# Tuning a minibinder against a bacterial DUF1579 protein

The target was a bacterial protein containing a DUF1579 domain, and the binder was a 74-residue minibinder.

Target sequence: MSENDFDFFHGRWRVANRKIADIVGRGTEWVEFEATSDCRPVLGGAANIDTLRADGWEGMTLRQYDPAEDVWRIWWASTRAPGQLDPPLEGRFTDGHGVFFGDDVVGGHAVKLRFDWTAGDEPVWQQQFSYDDGQTWETNWVMRFTRTA

Starting binder: MERELRRWPGVNIVEAPVYILRGRRIRVIEILFRSLEDAERVAERVRREFPDARVEVSQYRGPGRYRVVVVTPL

Co-folded model of the target and the binder:
Amino acid sequence: MSENDFDFFHGRWRVANRKIADIVGRGTEWVEFEATSDCRPVLGGAANIDTLRADGWEGMTLRQYDPAEDVWRIWWASTRAPGQLDPPLEGRFTDGHGVFFGDDVVGGHAVKLRFDWTAGDEPVWQQQFSYDDGQTWETNWVMRFTRTA
Amino acid sequence: MERELRRWPGVNIVEAPVYILRGRRIRVIEILFRSLEDAERVAERVRREFPDARVEVSQYRGPGRYRVVVVTPL
């Protein structure tokens, strides 16, 4: 059932992060850091919300299923952009793999956003940008999750 | 350094993550500004008072949004 596509993610996690250090500047240098995540169902299970916490920054993500369009929407906010909530990405799962698309302006350039989720006991999330309207994609952030509760 | 920077007038540190870069722990301090002039002034002061820190000024998310990024070893 599509409304249960994110059920694997409920609970608490240790998160191993790799990301490009300067995503805004389209840099090439990778950094690593550890975070924790705590994801709970809300809206009677039609949505979930998490908080991602690391030393010196924090993010939150809301994921909501739209049964009329059979689509998930993903909103997020972080300490990098206080007072702002980014427009949602939209997508769906197929066979335990979720792909979500959105748009942003980064460093003064229009980019296409893509999230990939691999569901399972040790989920993986990644973020990709396209600077050429979806023709090529660059991965700039990867999260690997290990359940802690 | 972060604690000292927070006391400077007009400095709004929005995040200060700790990263591992090539096996070394670093802190990346991000400060937001609404004008390039203010961002450059603070960046220049950081370079003077903390010569071992790396400092960059860049535009973030369109006009009227600038950041100073200070990278320091832990």

The target's site included an exposed strand from Glu29 to Phe33, a stretch from Asp55 to Trp57, and a loop carrying Arg80 and Pro82. The binder's first strand lay across all three, making backbone hydrogen bonds along the way.

All structures and binding outcomes here were predicted, and none was measured. Each mutant was built on the best design so far, called the baseline, and compared with it.

## 1. Glu56 to Arg

After Glu56 to Arg, predicted affinity increased over the starting design. Glu56, on the binder's third strand, had held its negative charge near the target's Asp22. Arginine rested against that aspartate and formed a salt bridge, so the gain probably came from turning repulsion into attraction. This mutant became the baseline.

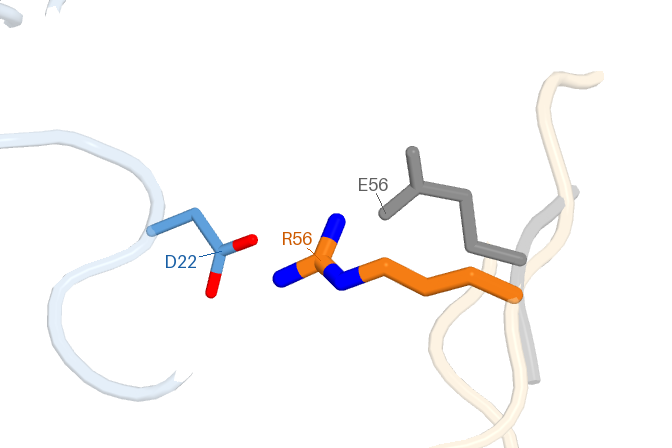
Glu56 to Arg beside the target's Asp22, with the old side chain in gray, the new one in orange and the target in blue. Here and below, any dashes link polar atoms that lie close in one sampled model; the text follows the consensus of the predictions, so the two can differ.

## 2. Val18 to Tyr

Val18 to Tyr pushed predicted binding sharply downward. On the binder's first strand, both residues leaned on the target's Asp55 and shared a backbone hydrogen bond with it. The contacts did not explain the drop, and Val18 stayed.

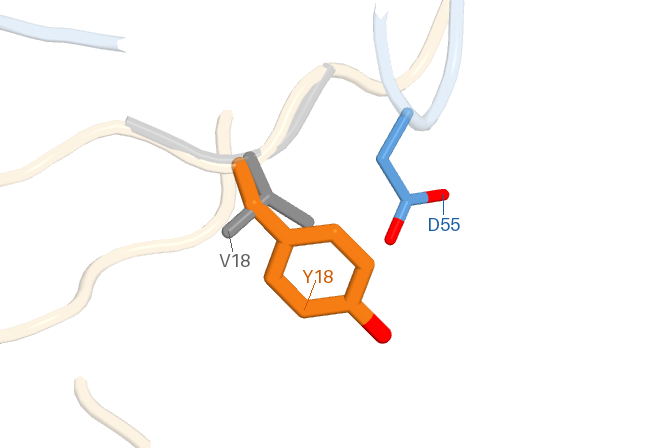
Val18 to Tyr beside the target's Asp55.

## 3. Glu15 to Arg, Pro17 to Ala, Val18 to Ile, Arg56 to Thr

With Glu15 to Arg, Pro17 to Ala, Val18 to Ile and Arg56 to Thr, modelled binding deteriorated. On the first strand, Glu15 had hydrogen-bonded to the target's Thr79 and formed a salt bridge with Arg80. Arginine instead brought positive charge near the target's Lys19 and Arg80.

Ala17 lost proline's contact with the target's Trp57, Ile18 retained a backbone hydrogen bond to Asp55, and Thr56 gave up the Asp22 salt bridge. Poorer charge matching was a plausible cause, but no substitution was isolated, and none was kept.

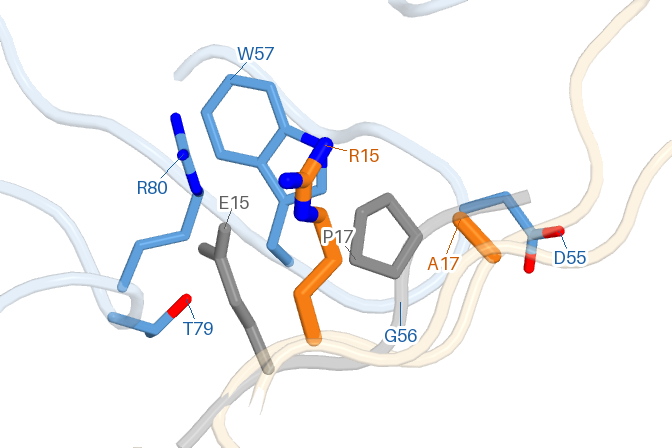
Glu15 to Arg and Pro17 to Ala near the target's Asp55, Trp57, Thr79 and Arg80.

## 4. Glu15 to Met, Pro17 to Ala, Arg56 to Glu, Arg61 to Asp

The call for Glu15 to Met, Pro17 to Ala, Arg56 to Glu and Arg61 to Asp was that predicted binding went up. Met15 lost glutamate's polar bonds but still lay against the target's Trp57 and Arg80. A flexible, nonpolar chain may suit that ring and arginine's hydrocarbon stem.

The other changes looked costly. Ala17 left the target's Trp57, Glu56 again faced Asp22, and the binder's loop residue 61 lost its salt bridges to Asp86 and Asp104. Backbone pairing with the target's Asp55 and Gly56 also disappeared. The contacts did not readily explain the gain, and all four substitutions entered the baseline together.

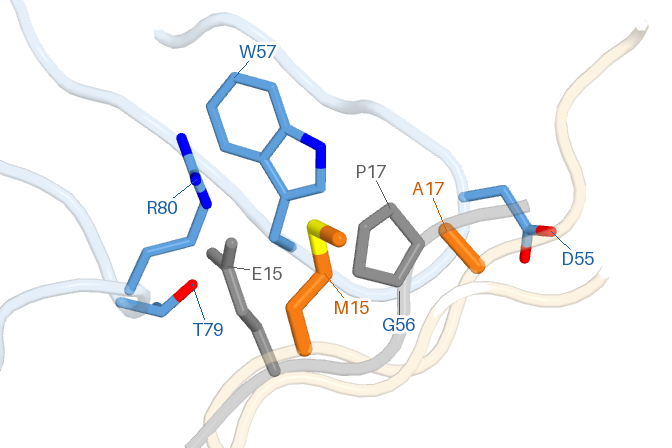
Glu15 to Met and Pro17 to Ala near the target's Asp55, Trp57, Thr79 and Arg80.

## 5. Gln59 to Phe

Gln59 to Phe was likely a wash for predicted binding. On the third strand, glutamine had grazed the target's Gly107 and Gly108, and phenylalanine met them more fully. Elsewhere, the binder's Asp61 gained contact with the target's Val105, while its Arg65 lost a hydrogen bond to Gln84. These changes may have cancelled out, and Gln59 stayed.

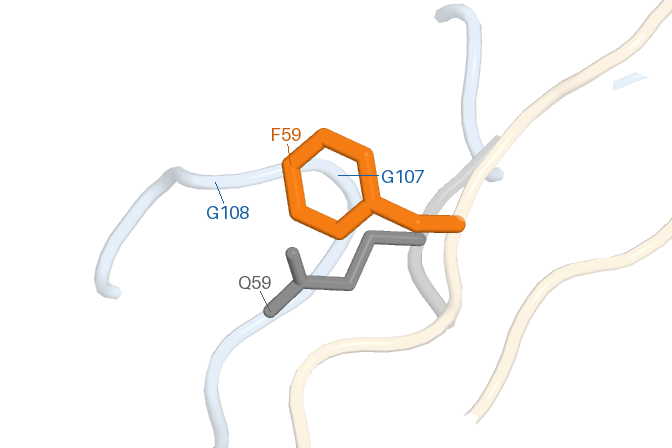
Gln59 to Phe beside the target's Gly107 and Gly108.

## 6. Ile20 to Leu

Following Ile20 to Leu, computed affinity was maintained. Both first-strand residues touched the target's Glu32 and paired with its backbone, a bond that does not directly involve the side chain. The baseline kept Ile20.

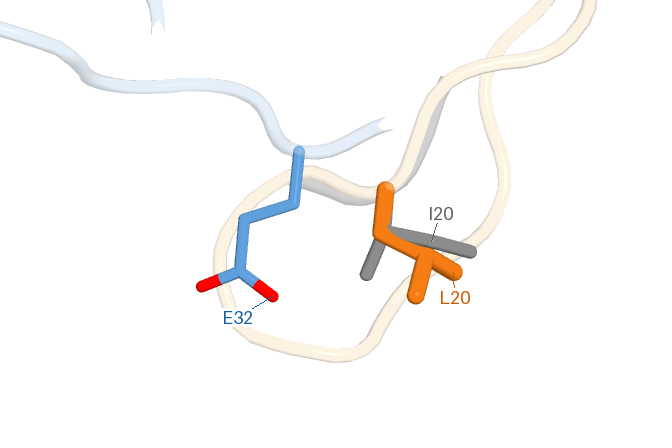
Ile20 to Leu beside the target's Glu32.

## 7. Val18 to Arg, Tyr19 to Phe, Leu32 to Phe, Asp61 to Phe

Together, Val18 to Arg, Tyr19 to Phe, Leu32 to Phe and Asp61 to Phe drove predicted binding far down. Arg18 added a salt bridge to the target's Asp55, Phe19 stayed on Val31 and Phe33, and Phe61 reached Val106 and Phe129.

However, the binder's Phe32 lost leucine's hold on the target's Pro82, and its Ile20 no longer rested against Glu32. Extra bulk at binder positions 18 or 32 may have outweighed the new contacts. The set was dropped.

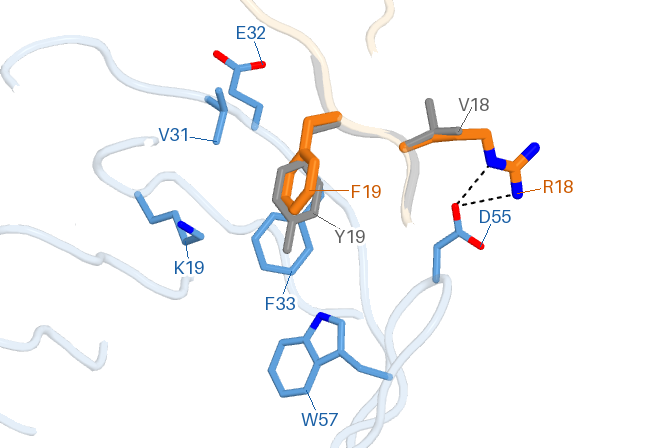
Tyr19 to Phe and Val18 to Arg near the target's Val31, Phe33, Asp55 and Trp57.

## 8. Met15 to Gln, Glu56 to Ile, Gln59 to Glu, Tyr60 to Phe

With Met15 to Gln, Glu56 to Ile, Gln59 to Glu and Tyr60 to Phe, modelled binding fell below the baseline. Gln15 added a hydrogen bond to the target's Trp57, Ile56 removed the like charge near Asp22, Glu59 skimmed Val24 and Gly107, and Phe60 remained on Val24. The binder's Ala16 also regained backbone pairing with Gly56. These contacts gave no clear reason for the decline, and the baseline stood.

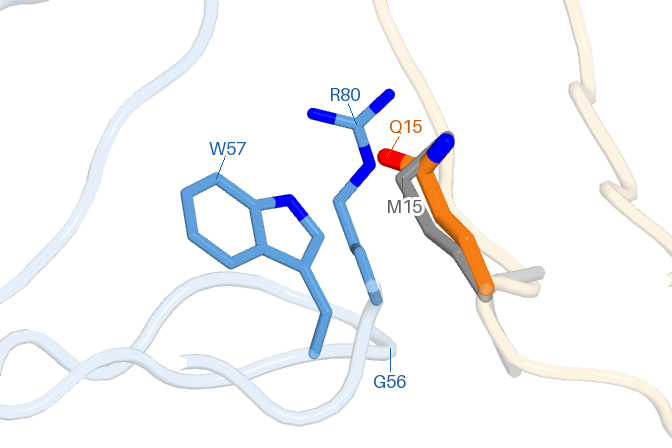
Met15 to Gln near the target's Gly56, Trp57 and Arg80.

## 9. Leu21 to Tyr

For Leu21 to Tyr, the prediction was that binding stayed flat. At the end of the first strand, tyrosine preserved leucine's contacts with the target's Glu29 and Val31 and added a hydrogen bond to Glu29. Competition from water may have left that bond worth little. Leu21 remained.

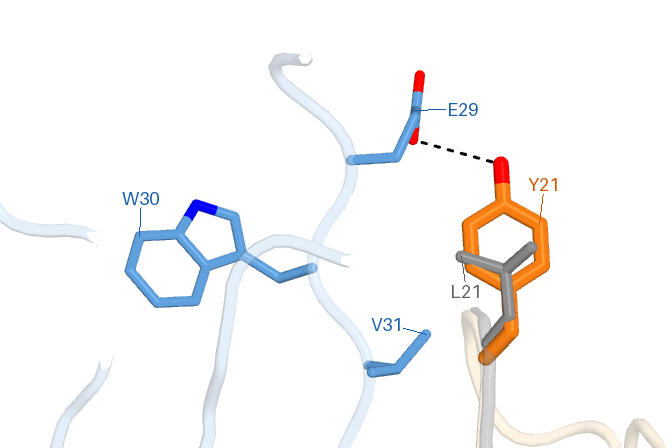
Leu21 to Tyr beside the target's Glu29, Trp30 and Val31.

## 10. Glu30 to Arg

Glu30 to Arg was predicted to be a major setback. From the binder's second strand, Glu30 had formed a salt bridge with the target's Arg80. The mutant could not be placed reliably on the target, so its contacts were unknown, but losing that charge pair was a likely cause. Glu30 was retained.

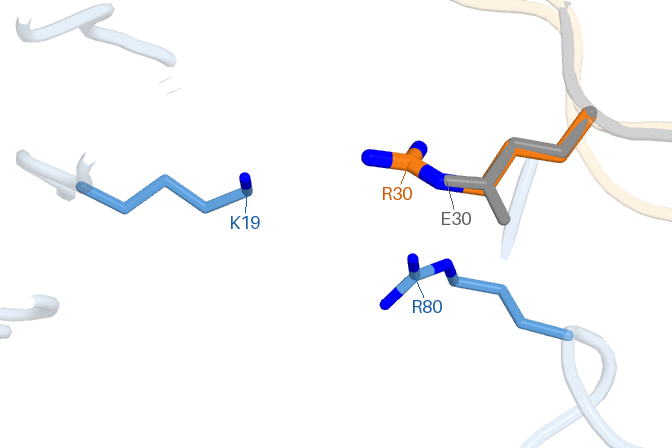
Glu30 to Arg, overlaid on the baseline's pose, near the target's Lys19 and Arg80.

## 11. Val14 to Pro

After Val14 to Pro, expected affinity decreased. Valine had touched the target's Arg80 and Pro82, whereas proline kept only Arg80. Hydrogen bonds to the target's Asp55 and Gln84 also vanished, although the binder's Tyr19 gained contact with the target's Lys19. Proline restricts the backbone and lacks an amide hydrogen, so it may have distorted the first strand. It was not kept.

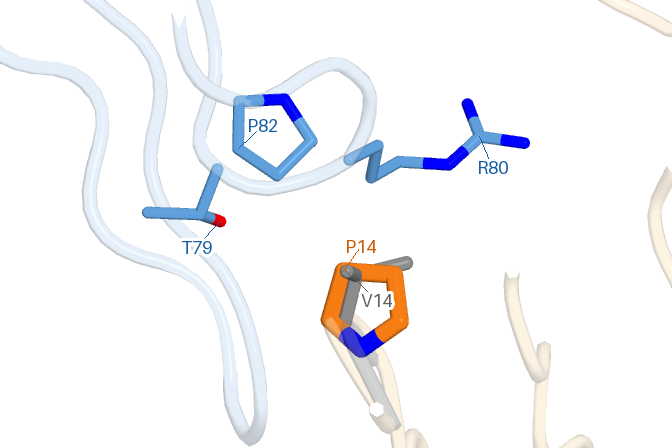
Val14 to Pro beside the target's Thr79, Arg80 and Pro82.

## 12. Gln59 to Leu

Gln59 to Leu basically left predicted binding where it was. Leucine sat more snugly against the target's Gly107 than glutamine had, while the binder's Arg67 came near the like-charged Arg80. As with phenylalanine, closer contact with this loop brought no clear benefit, and Gln59 stayed.

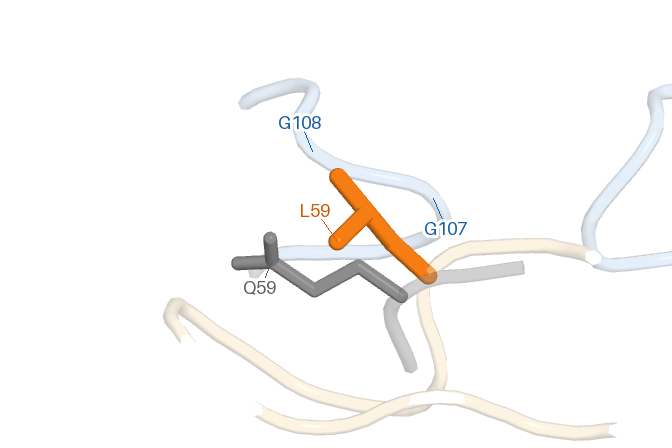
Gln59 to Leu beside the target's Gly107 and Gly108.

## 13. Arg22 to Lys

With Arg22 to Lys, computed binding held steady. Either residue reached from the binder's loop to form a salt bridge with the target's Glu29, suggesting that the two positive groups were interchangeable here. The baseline kept arginine.

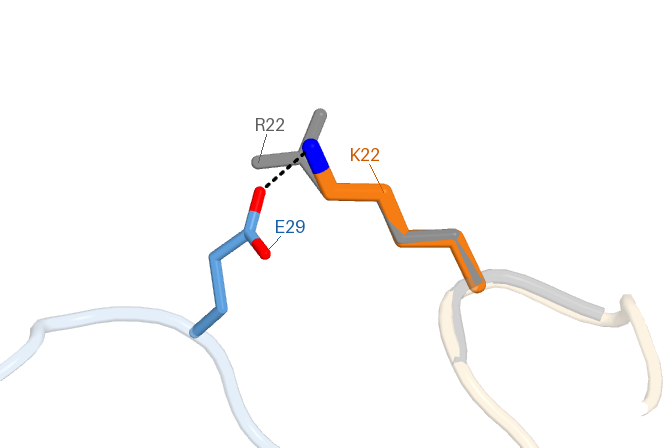
Arg22 to Lys beside the target's Glu29.

## 14. Glu30 to Ala

The call for Glu30 to Ala was a steep fall in predicted binding. Alanine made no lasting contact with the target. The salt bridge to Arg80 disappeared, as did the hydrogen bond from the binder's Arg67 to the Arg80 backbone. Since alanine introduced no positive charge, removing the glutamate was apparently damaging in itself. The mutant was discarded.

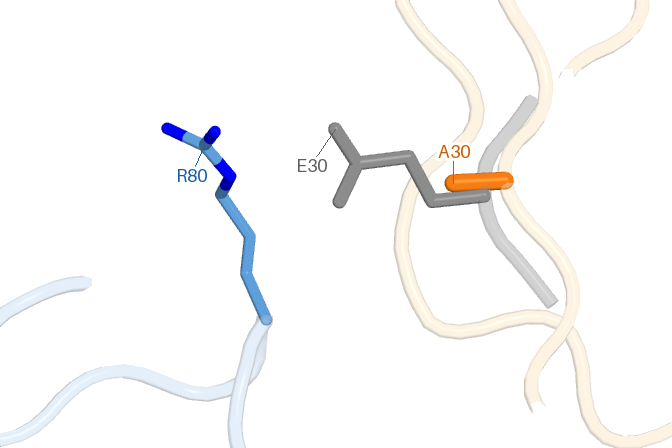
Glu30 to Ala near the target's Arg80.

## 15. Ala16 to Phe

Ala16 to Phe was likely a setback, with weaker modelled binding. Like alanine, the ring only brushed the target's Asp55 and Gly56, and the binder's Val18 lost its backbone hydrogen bond to Asp55. The bulk may have shifted the first strand without adding useful contact, and Ala16 stayed.

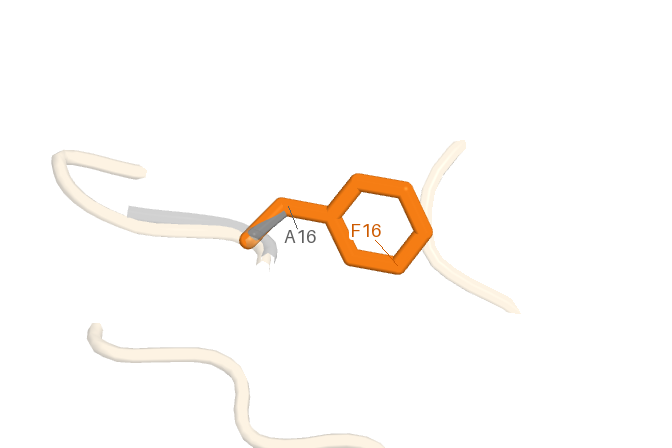
Ala16 to Phe, with no target residue near enough to be drawn.

## 16. Val14 to Leu, Ile20 to Tyr, Leu21 to Tyr, Leu32 to Tyr

Val14 to Leu, Ile20 to Tyr, Leu21 to Tyr and Leu32 to Tyr together pushed predicted binding far lower. The first-strand substitutions preserved their contacts, and Tyr21 again hydrogen-bonded to the target's Glu29. On the second strand, Tyr32 lost the target's Pro82, while the binder's Arg67 traded its hydrogen bond to Arg80 for a like-charge encounter.

Tyr21 alone had been neutral, and mutant 7 had also lost Pro82 with an aromatic at binder position 32. That made Tyr32 a suspect, though it was never tested alone. None was carried forward.

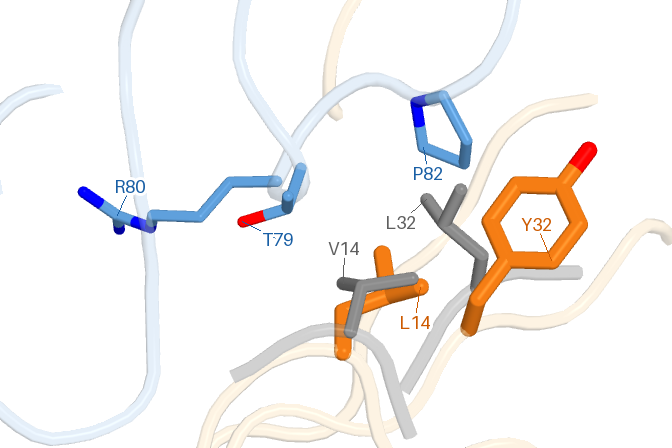
Val14 to Leu and Leu32 to Tyr near the target's Thr79, Arg80 and Pro82.

## 17. Glu30 to Lys

Following Glu30 to Lys, predicted affinity dropped steeply, and no trustworthy arrangement of the complex emerged. Like arginine and alanine, lysine could not offer the target's Arg80 a negative partner, which probably explained all three results. Glu30 stayed.

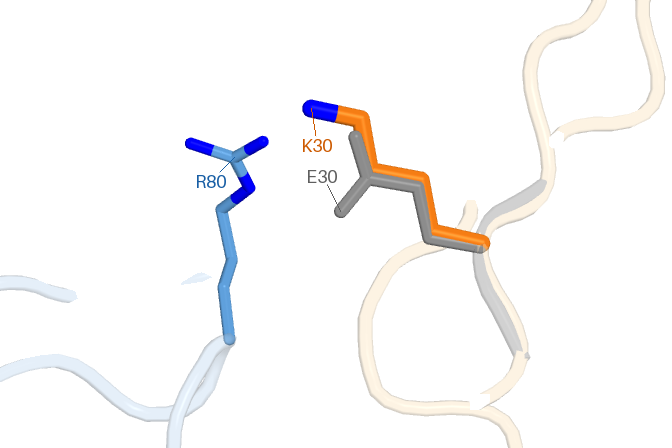
Glu30 to Lys, overlaid on the baseline's pose, near the target's Arg80.

## 18. Ser58 to Thr

With Ser58 to Thr, modelled binding remained about level. Both third-strand residues made only glancing contact with the target's Val24, so the added methyl group seemed to have little to do. Ser58 was retained.

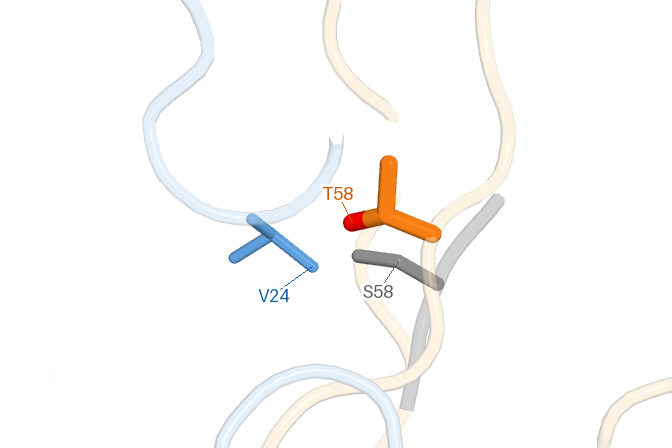
Ser58 to Thr beside the target's Val24.

## 19. Tyr19 to Trp

For Tyr19 to Trp, the call was stronger predicted binding. Tryptophan lay against the target's Val31 and Phe33, as tyrosine had, and the binder's Ala17 settled closer to Asp55. The larger ring probably covered this nonpolar patch more fully. The substitution was kept.

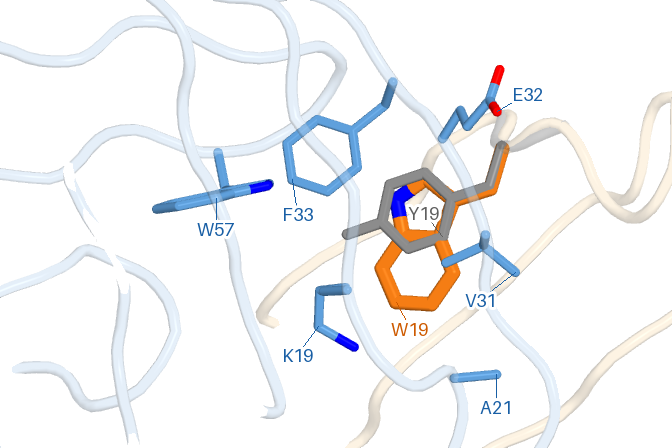
Tyr19 to Trp among the target's Lys19, Val31, Phe33 and Trp57.

## The final design and what the target wants

Mutant 19 was the best design overall, with a confidently modelled interface and far better predicted binding than the start. It carried Glu15 to Met, Pro17 to Ala, Tyr19 to Trp and Arg61 to Asp, with position 56 back at its original glutamate.

Final binder: MERELRRWPGVNIVMAAVWILRGRRIRVIEILFRSLEDAERVAERVRREFPDARVEVSQYDGPGRYRVVVVTPL

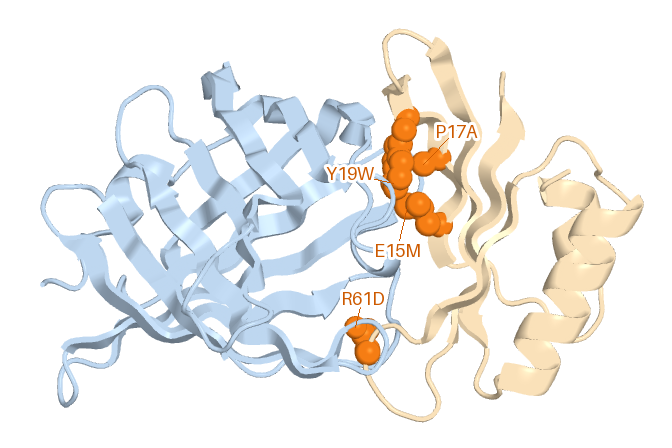
The final complex, with the target in pale blue, the binder in pale orange and side chains changed from the start as orange spheres.

Above all, the predictions favored glutamate at binder position 30, paired with the target's Arg80. Around that pair, the best design placed medium-sized nonpolar side chains, Val14, Met15 and Leu32, against the surface formed by the target's Trp57, Arg80 and Pro82, although methionine's own contribution was never isolated. The predictions also favored a large aromatic at binder position 19, over the target's Val31 and Phe33, on a strand whose backbone bonded to Glu32 and Asp55.

Arginine at binder position 56, opposite the target's Asp22, helped on its own but was not retested in the final design. The single substitutions tried at binder positions 20, 21, 22, 58 and 59 made little predicted difference.

The predictions argued against removing or reversing the binder's charge at 30, placing proline at 14, or adding bulky aromatics at 16 or 18. More tentatively, since the evidence came from combined substitutions, they also disfavored aromatics at 32 and arginine or glutamine at 15.